# A nanobody against an acyl-[acyl-carrier-protein]–UDP-N-acetylglucosamine O-acyltransferase

The starting design is a 122-residue nanobody set against the loops of an acyl-[acyl-carrier-protein]–UDP-N-acetylglucosamine O-acyltransferase from Verrucomicrobiota, possibly just one domain of the enzyme. Every structure and effect on binding described here is predicted by computation, not measured.

Target: MIETKVHPTAIVDPSAKIGASTEIGPFSIVGSQVTIGDKTIVQSHVVIEGEVEIGTGNFIGHGAVIGAPPQDVSFSPERKTKVEIGNHNIIREYCTIHRGTAEASATKLVIRTF

Starting nanobody: QVQLQESGGGLVQAGGSLRLSCAVSGSGIFIRQTDWYRQAPGKQRELVASLSAFGATDYADSVKGRFTITRDNAKNTVYLQMNSLKPEDTAVYYCHAIILELGERAIENDYWGQGTQVTVSS

This is the structural model for those sequences.
């Protein structure tokens, strides 16, 4: 099994679950409620916060922000909202994917299987 | 289509130096890892050096301190600087890469170069 590689400047919470062969690039931040599957690339300066599930084989471009609370002023941090990203997705540079605003809701990216 | 082209091999006397190059061609790709392997006559192919996407390196014990793997991101080219060469370094050297192809989806494949001969004479 190929080791997970985390750049020394990245900050990965010890509670995060990071799969095999996943690489975390420089200056990226991975929060405590984050799960990342195998073979995913997280480039530099990526922030993954909140409850986030990311599957296998994804590519997350530089500066992406995943799981930030929505910009809606009615959002409460106590709401259980999350982001779910399937497998083999490409998240472009500086893309922002917010958590949902409703209790028990999720922001999902569709898995494109063949 | 992704292609790997090695260059820089040749004949060198023991104690000398060579620099191998591996140019990676292709659009819409991300190079996850690049490796140099070598295969001496009658032996199995062995890993010599590895370089991850974000700069982590690993070396076979037999080459530590003598070989250095680096990458020029602008040229998508990986180098193996080989110093203090010994006759036992004689082999065909192969570039290998694990590459994400970023089309509609991120798809991982591995690729090999054709190899370049390094011969170290005593």
């Amino acid at each position: 099994m190929i080791e997970t590689k985390v750049h020394p400047t990245a900050i990965v919470d010890p509670s995060a679950k990071i799969g095999a062969s996943t690489e975390i690039g420089p200056f990226s931040i991975v929060g405590s409620q984050v799960t990342i599957g195998d073979k995913t690339i997280v480039q530099s300066h990526v922030v993954i916060e909140g409850e986030v599930e990311i599957g296998t084989g994804n590519f997350i471009g530089h500066g992406a922000v995943i799981g930030a609370p929505p910009q809606d002023v009615s959002f409460s941090p106590e709401r259980k909202t999350k982001v779910e990203i399937g497998n083999h997705n490409i998240i472009r540079e500086y893309c922002t994917i917010h958590r949902g605003t409703a209790e028990a809701s999720a922001t999902k990216l569709v898995i494109r299987t063949f | 289509q992704v292609q790997l082209q090695e260059s820089g091999g040749g004949l060198v006397q023991a104690g000398g130096s060579l620099r191998l190059s591996c140019a990676v061609s292709g659009s819409g790709i991300f190079i996850r890892q690049t490796d140099w392997y070598r295969q001496a006559p009658g032996k199995q192919r062995e890993l010599v050096a590895s370089l991850s996407a974000f700069g982590a390196t690993d070396y076979a014990d037999s080459v530590k301190g003598r070989f250095t793997i680096t990458r020029d991101n602008a040229k998508n080219t990986v180098y193996l600087q080989m110093n203090s060469l010994k006759p036992e370094d004689t082999a065909v050297y192969y570039c290998h890469a694990i590459i994400l192809e970023l089309g509609e989806r991120a798809i991982e494949n591995d690729y090999w170069g054709q190899g370049t001969q390094v011969t170290v004479s005593s």

Numbering is sequential along each chain. In CDR1, Phe30 rests on the target's Ile41 and Phe59, while Arg32 reaches the target's backbone at Ser21 and Lys39. CDR2 lays Phe54 along target residues Glu23 to Pro26. CDR3 puts Leu100 and Leu102 against the target's Phe59 and pairs the backbone of Ala106 with that of the target's His88.

Each variant is compared with the reference, the best design so far.

## 1. Alanine 106 to leucine

The nanobody's Ala106 sits against the target's His88 and hydrogen-bonds to it through its main chain. With leucine, the variant scores far below the reference. No reliable pose emerges. Backbone pairing requires a close approach, which a bulky side chain probably obstructs.

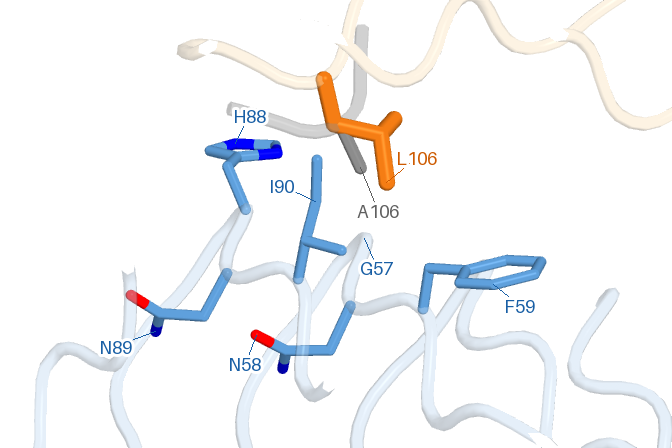
Alanine 106 to leucine near target Phe59, His88 and Ile90, with the old side chain gray, the new one orange and the target blue. Throughout, dashed lines are the polar contacts of just the one model drawn; the text follows the consensus of the predictions, so the two can differ.

## 2. Arginine 32 to tyrosine, glycine 103 to asparagine

Arg32 lies on the target's Lys39 and Ile41 and bonds to the backbone of Ser21 and Lys39, whereas Gly103 only grazes target Ile90. The predicted effect is strongly negative. The binder's placement becomes uncertain. Losing arginine's charge and hydrogen bonds is a plausible cause, though the swaps are not separated.

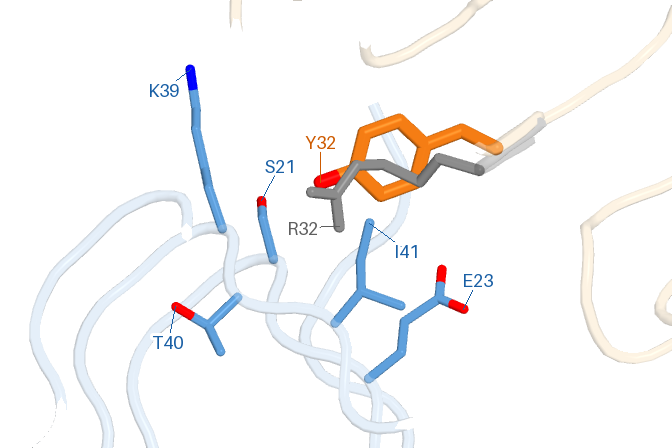
Arginine 32 to tyrosine near target Ser21, Glu23, Lys39 and Ile41.

## 3. Leucine 102 to phenylalanine

Leu102 nestles against the target's Phe59 and Ile90. Phenylalanine is predicted to bind much worse, and the complex has no dependable geometry. Both side chains are hydrophobic, so shape is the likely problem: a flat ring may not fit where branched leucine does.

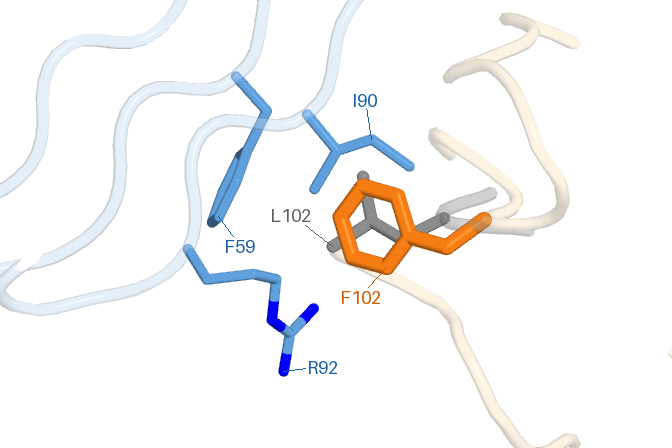
Leucine 102 to phenylalanine beside target Phe59, Ile90 and Arg92.

## 4. Alanine 106 to asparagine

This swap puts an amide where Ala106 meets the target's His88. It is expected to hurt badly, and it yields no trustworthy pose. Since polar asparagine fares like greasy leucine, size seems to matter more here than polarity.

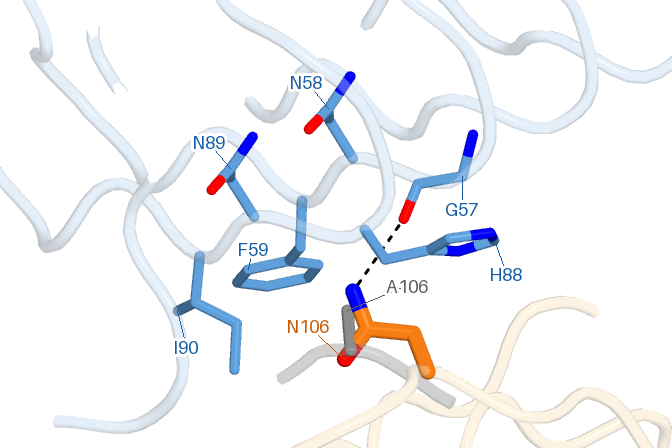
Alanine 106 to asparagine near target His88, Asn89 and Ile90.

## 5. Glycine 28 to aspartate

Gly28, in CDR1, has no persistent contact with the target. The aspartate variant scores above the reference and replaces it. Asp28 makes no stable contact either, so the interface does not explain the gain. It may restrain the loop or supply a favorable longer-range charge.

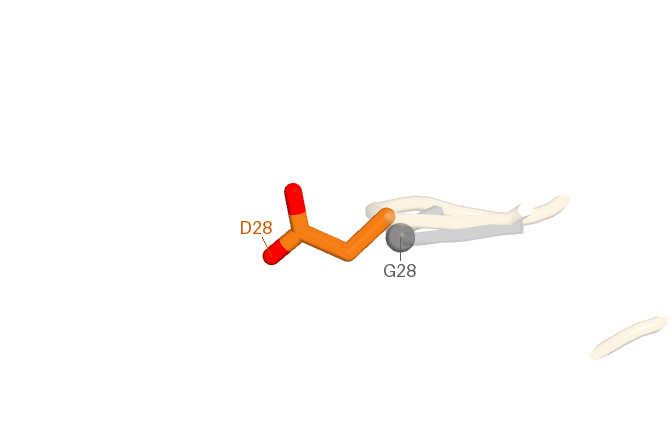
Glycine 28 to aspartate, with no target residue near enough to draw.

## 6. Phenylalanine 30 to tryptophan, phenylalanine 54 to leucine

Phe30 covers the target's Ile41 and Phe59, and Phe54 follows its Glu23–Pro26 stretch. The pair is inferior by the score, and the docking is unresolved. Tryptophan might crowd one patch, or leucine underfill the other. The reference keeps both phenylalanines.

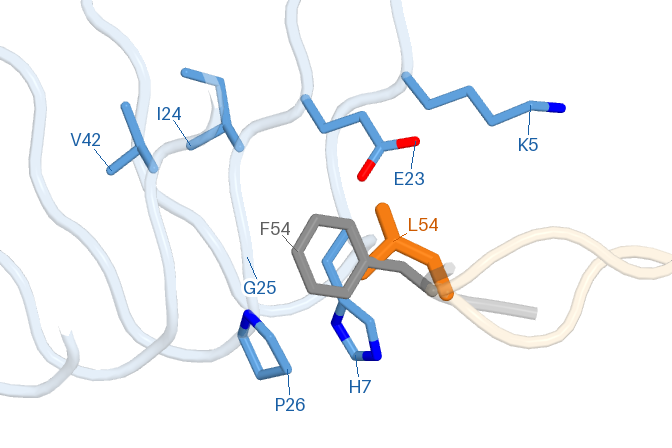
Phenylalanine 54 to leucine among target Lys5, His7 and Glu23 to Pro26.

## 7. Arginine 105 to glutamate

Arg105 leans on the target's His88. Reversing its charge leaves the score about level, and arginine stays. Glu105 merely brushes target His88, Ile90, Arg112 and Thr113, while the nanobody's Ala56 loses its contact with target Lys5. Charge at 105 appears to matter little.

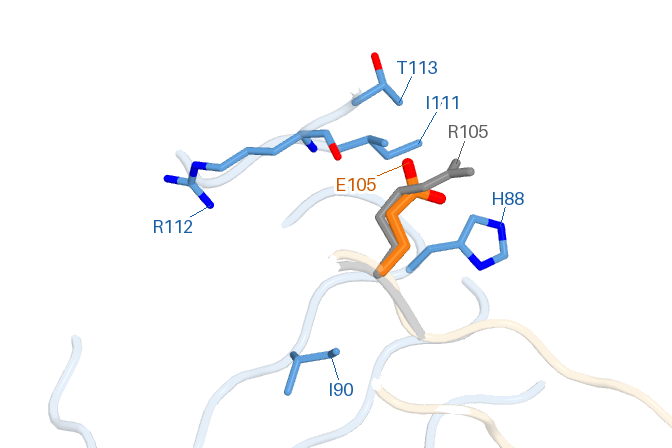
Arginine 105 to glutamate near target His88, Ile90, Arg112 and Thr113.

## 8. Arginine 32 to lysine, glycine 103 to tyrosine

In this reference, Arg32 touches the target's Met1, Lys39 and Ile41 and retains its bonds to the target backbone. Gly103 skims target Ile90 and Arg92. The predicted effect is neutral, and neither swap is kept.

Lys32 holds only target Ile41, and Tyr103 scarcely reaches Ile90. The nanobody's Leu100 picks up Ile41, while its Ala56 leaves Lys5. Arginine's hydrogen bonds thus look dispensable, at least in this pairing, where the positive charge remains.

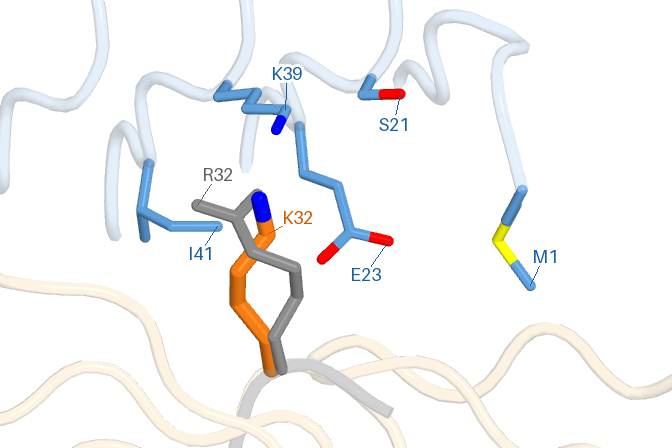
Arginine 32 to lysine near target Met1, Ser21, Glu23, Lys39 and Ile41.

## 9. Phenylalanine 30 to threonine, phenylalanine 54 to methionine

These swaps remove the rings lying on the target's Ile41–Phe59 patch and Glu23–Pro26 stretch. The variant is far inferior by the score and finds no convincing pose. Lost flat packing surface is a reasonable explanation, but either site could be responsible.

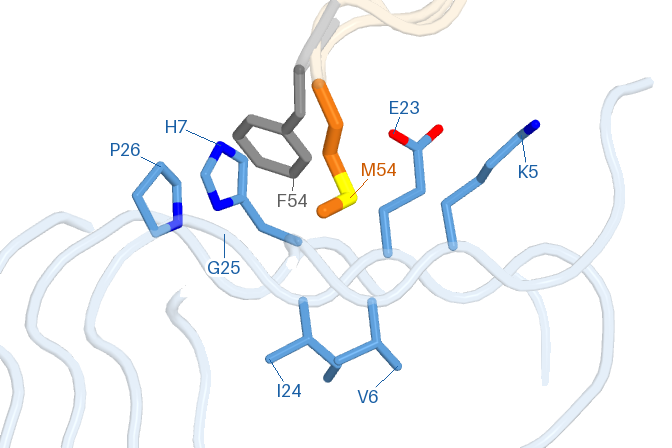
Phenylalanine 54 to methionine, laid onto the earlier pose near target Lys5, His7 and Glu23 to Pro26.

## 10. Glycine 103 to glutamate

Gly103 lies at the fringe of the target's Ile90 and Arg92. Glutamate makes essentially no predicted difference and is not adopted. It just grazes Ile90, as tyrosine did, suggesting that this side chain mostly faces solvent.

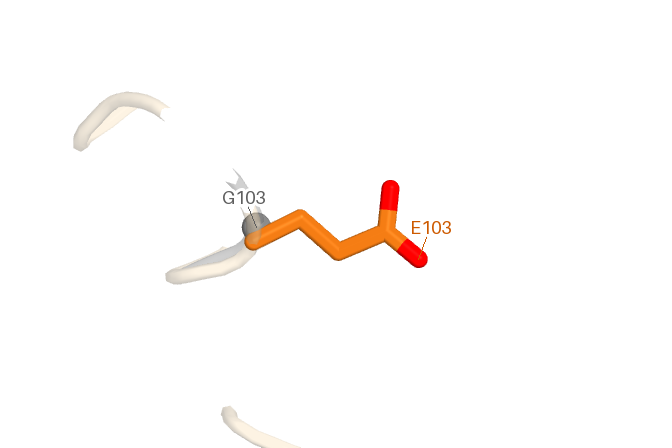
Glycine 103 to glutamate, with no target residue within drawing range.

## 11. Arginine 32 to methionine

Arg32, which spans the target's Ser21, Lys39 and Ile41, gives way to a long, uncharged side chain. The variant is predicted to bind far worse, with no settled pose. Alongside the lysine and tyrosine results, this points to a need for positive charge, perhaps because the target's Glu23 is nearby.

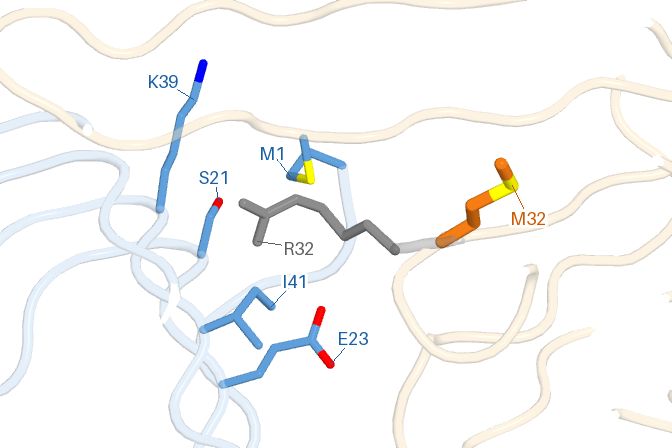
Arginine 32 to methionine, overlaid on the earlier pose near target Ser21, Glu23, Lys39 and Ile41.

## 12. Phenylalanine 30 to leucine, alanine 106 to serine

Phe30 contacts the target's Ile41 and Phe59, and Ala106 pairs with its His88. Together the swaps score far below the reference, leaving the binding mode undefined. Even a hydroxyl may be too much at 106, or position 30 may need a ring.

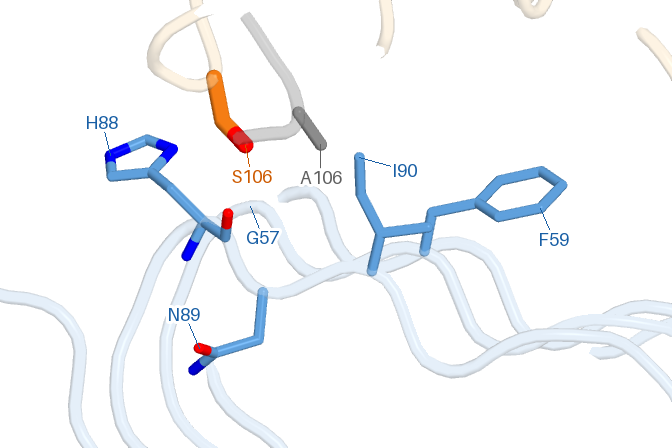
Alanine 106 to serine, placed on the earlier pose near target Phe59, His88 and Ile90.

## 13. Phenylalanine 30 to histidine, leucine 100 to methionine

Phe30 and Leu100 both rest on the target's Phe59, with Phe30 also on Ile41. The predicted effect is positive, and this variant becomes the reference.

His30 preserves both contacts and adds a hydrogen bond to target Glu23. Met100 spreads across target Ile41, Gly57 and Phe59. Elsewhere, Arg32 gives up target Lys39 and gains Ile2, Phe54 gains target Lys5 and His7, and Ala56 releases Lys5. A polar ring plausibly suits a hydrophobic patch with an acidic rim, and flexible methionine may fill the adjoining surface. Neither swap can take the credit alone.

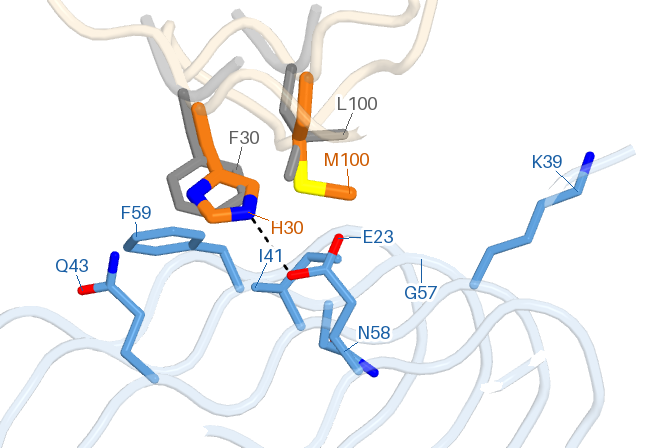
Phenylalanine 30 to histidine and leucine 100 to methionine against target Glu23, Ile41, Gly57 and Phe59.

## 14. Phenylalanine 54 to lysine

Phe54 now lies against the target's Lys5, His7 and Glu23 to Pro26. Lysine is expected to hurt greatly, and no pose can be trusted. It puts a positive charge near target Lys5, but the leucine and methionine variants also fell back, so loss of the ring is a likely common thread.

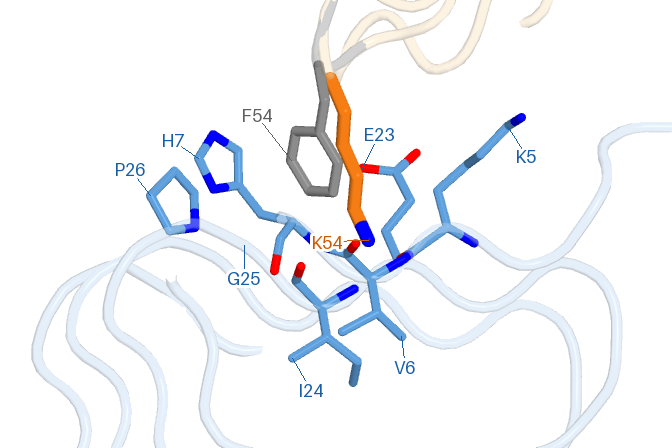
Phenylalanine 54 to lysine, superposed on the earlier pose near target Lys5, His7 and Glu23 to Pro26.

## 15. Serine 52 to glycine, glycine 103 to glutamate

Ser52 by now has no lasting target contact, and Gly103 only skims target Ile90. The variant is superior by the score, and both swaps carry forward.

Gly52 makes no steady contact, and Glu103 lightly touches target Ile90 and Arg92. Their neighbors change more: Ala53 settles onto target Lys5 and Glu23, Phe54 leaves Glu23, and the Leu102 backbone hydrogen-bonds to target Arg92. Glutamate alone was neutral in an earlier reference, hinting that glycine lets CDR2 reseat, although this does not isolate its effect.

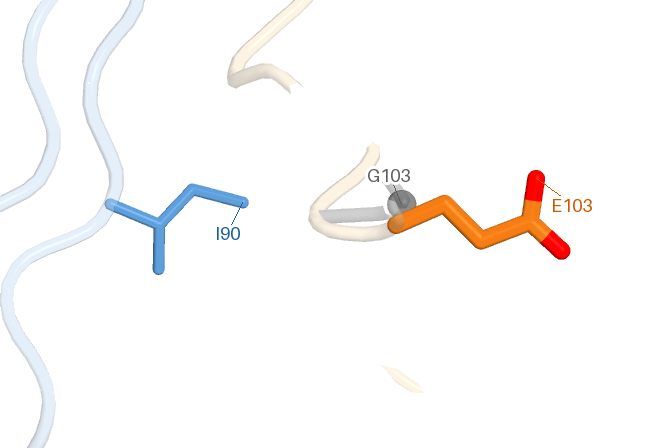
Glycine 103 to glutamate beside target Ile90.

## 16. Methionine 100 to tyrosine

Met100 covers the target's Ile41, Gly57 and Phe59. The tyrosine variant scores far below the reference. Tyr100 keeps Ile41 and bonds to the target's Lys39 backbone, but abandons Gly57 and Phe59. Arg32 also loses target Ile2, and Ala53 loses target Lys5 and Glu23. The rigid ring seems to shift the binder, and the new hydrogen bond does not make up for the lost packing.

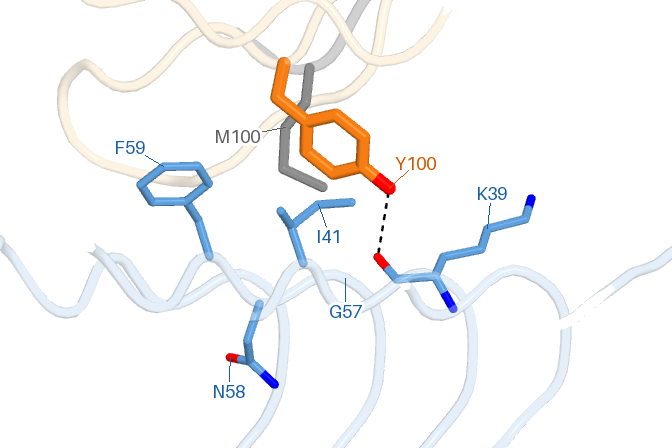
Methionine 100 to tyrosine near target Lys39, Ile41, Gly57 and Phe59.

## 17. Arginine 32 to methionine, methionine 100 to arginine

Arg32 now forms a salt bridge with the target's Glu23, bonds to its Ser21 backbone and touches Ile2 and Ile41. Met100 sits on target Ile41, Gly57 and Phe59. Exchanging the two has a large negative predicted effect and leaves no credible pose. Methionine at 32 was already costly alone, and arginine at 100 may add a penalty by bringing charge onto a hydrophobic patch.

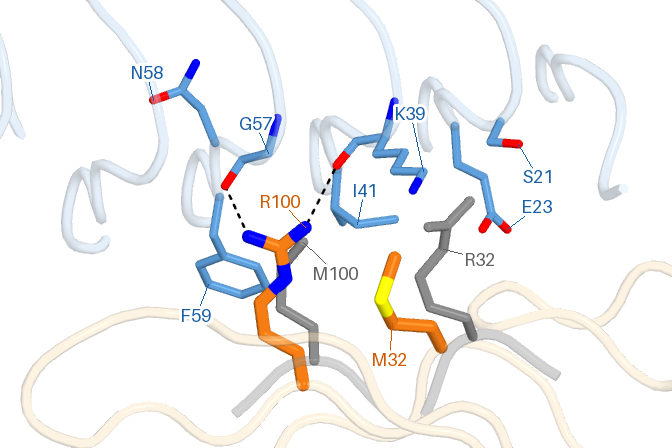
Arginine 32 to methionine and methionine 100 to arginine near target Ser21, Glu23, Ile41 and Phe59.

## 18. Alanine 56 to serine

Ala56 has only a glancing contact with the target's Lys5. Serine scores about even, so alanine remains. The contact is just as faint afterward, as one would expect for a small change at the interface's edge.

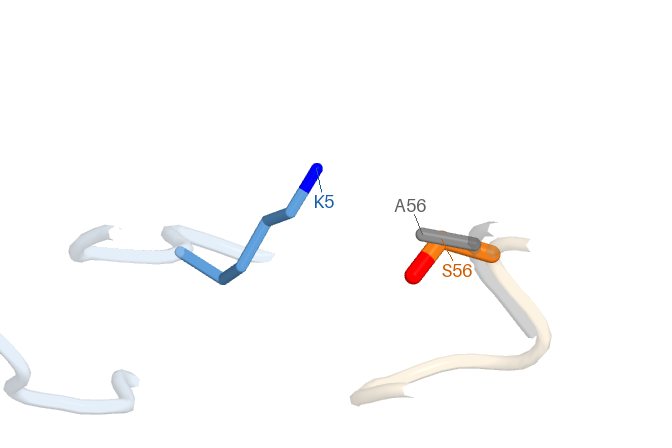
Alanine 56 to serine beside target Lys5.

## 19. Glutamate 103 to isoleucine, glutamate 108 to tyrosine

Glu103 brushes the target's Ile90 and Arg92, and Glu108 its Lys39. The variant is predicted to bind much worse, and its position on the target is unclear. Such light contacts do not explain the drop. Removing acids near basic target residues, or disturbing CDR3's shape, might.

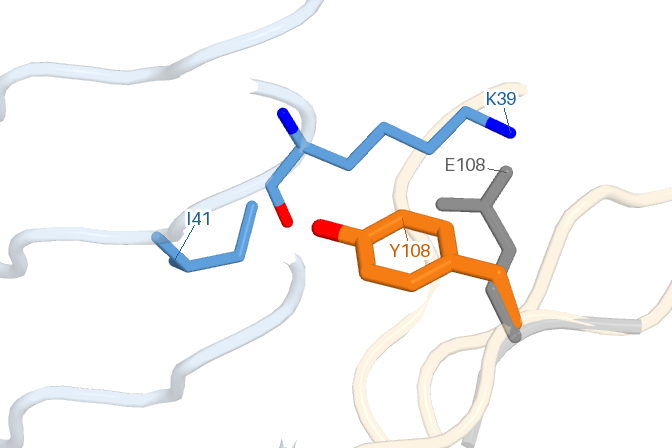
Glutamate 108 to tyrosine, laid onto the earlier pose near target Lys39 and Ile41.

## The resulting design

Variant 15 is the best overall, carrying Asp28, His30, Gly52, Met100 and Glu103. It scores far above the start, and its interface is predicted with confidence. In this complex, Asp28 forms a salt bridge with the target's Arg92, a contact not seen when the swap was introduced.

Final nanobody: QVQLQESGGGLVQAGGSLRLSCAVSGSDIHIRQTDWYRQAPGKQRELVASLGAFGATDYADSVKGRFTITRDNAKNTVYLQMNSLKPEDTAVYYCHAIIMELEERAIENDYWGQGTQVTVSS

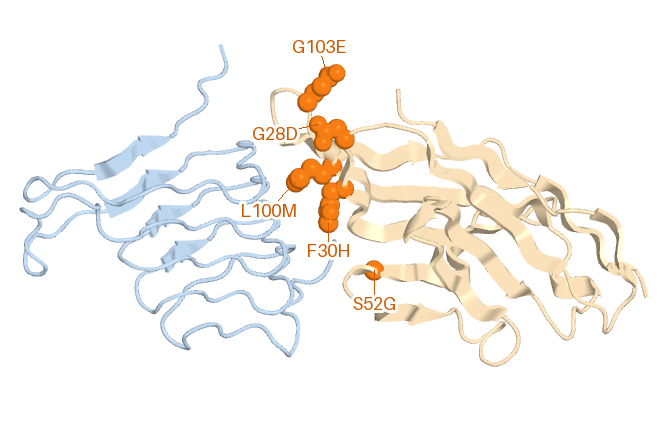
The final complex, with the target pale blue, the nanobody pale orange and side chains that differ from the start as orange spheres.

## What this target wants

The predictions favor close packing on the target's Ile41, Phe59 and Ile90, supplied by the binder's His30, a flexible Met100 and a branched Leu102. Histidine and methionine are supported as a pair. Around the target's Glu23, they favor a hydrogen-bonding ring at binder position 30 and a positive side chain at 32. Binder position 54 is best served by phenylalanine against target Lys5, His7, Ile24 and Gly25, and 106 by alanine, small enough for backbone pairing with target His88.

Aspartate at binder position 28 is expected to help, as is glycine at 52 together with glutamate at 103. Positions 56 and 105 tolerate the swaps tried. The predictions argue against an uncharged residue at 32, lysine at 54, tyrosine at 100, phenylalanine at 102, added bulk at 106, and replacing both acids at 103 and 108 with hydrophobic side chains.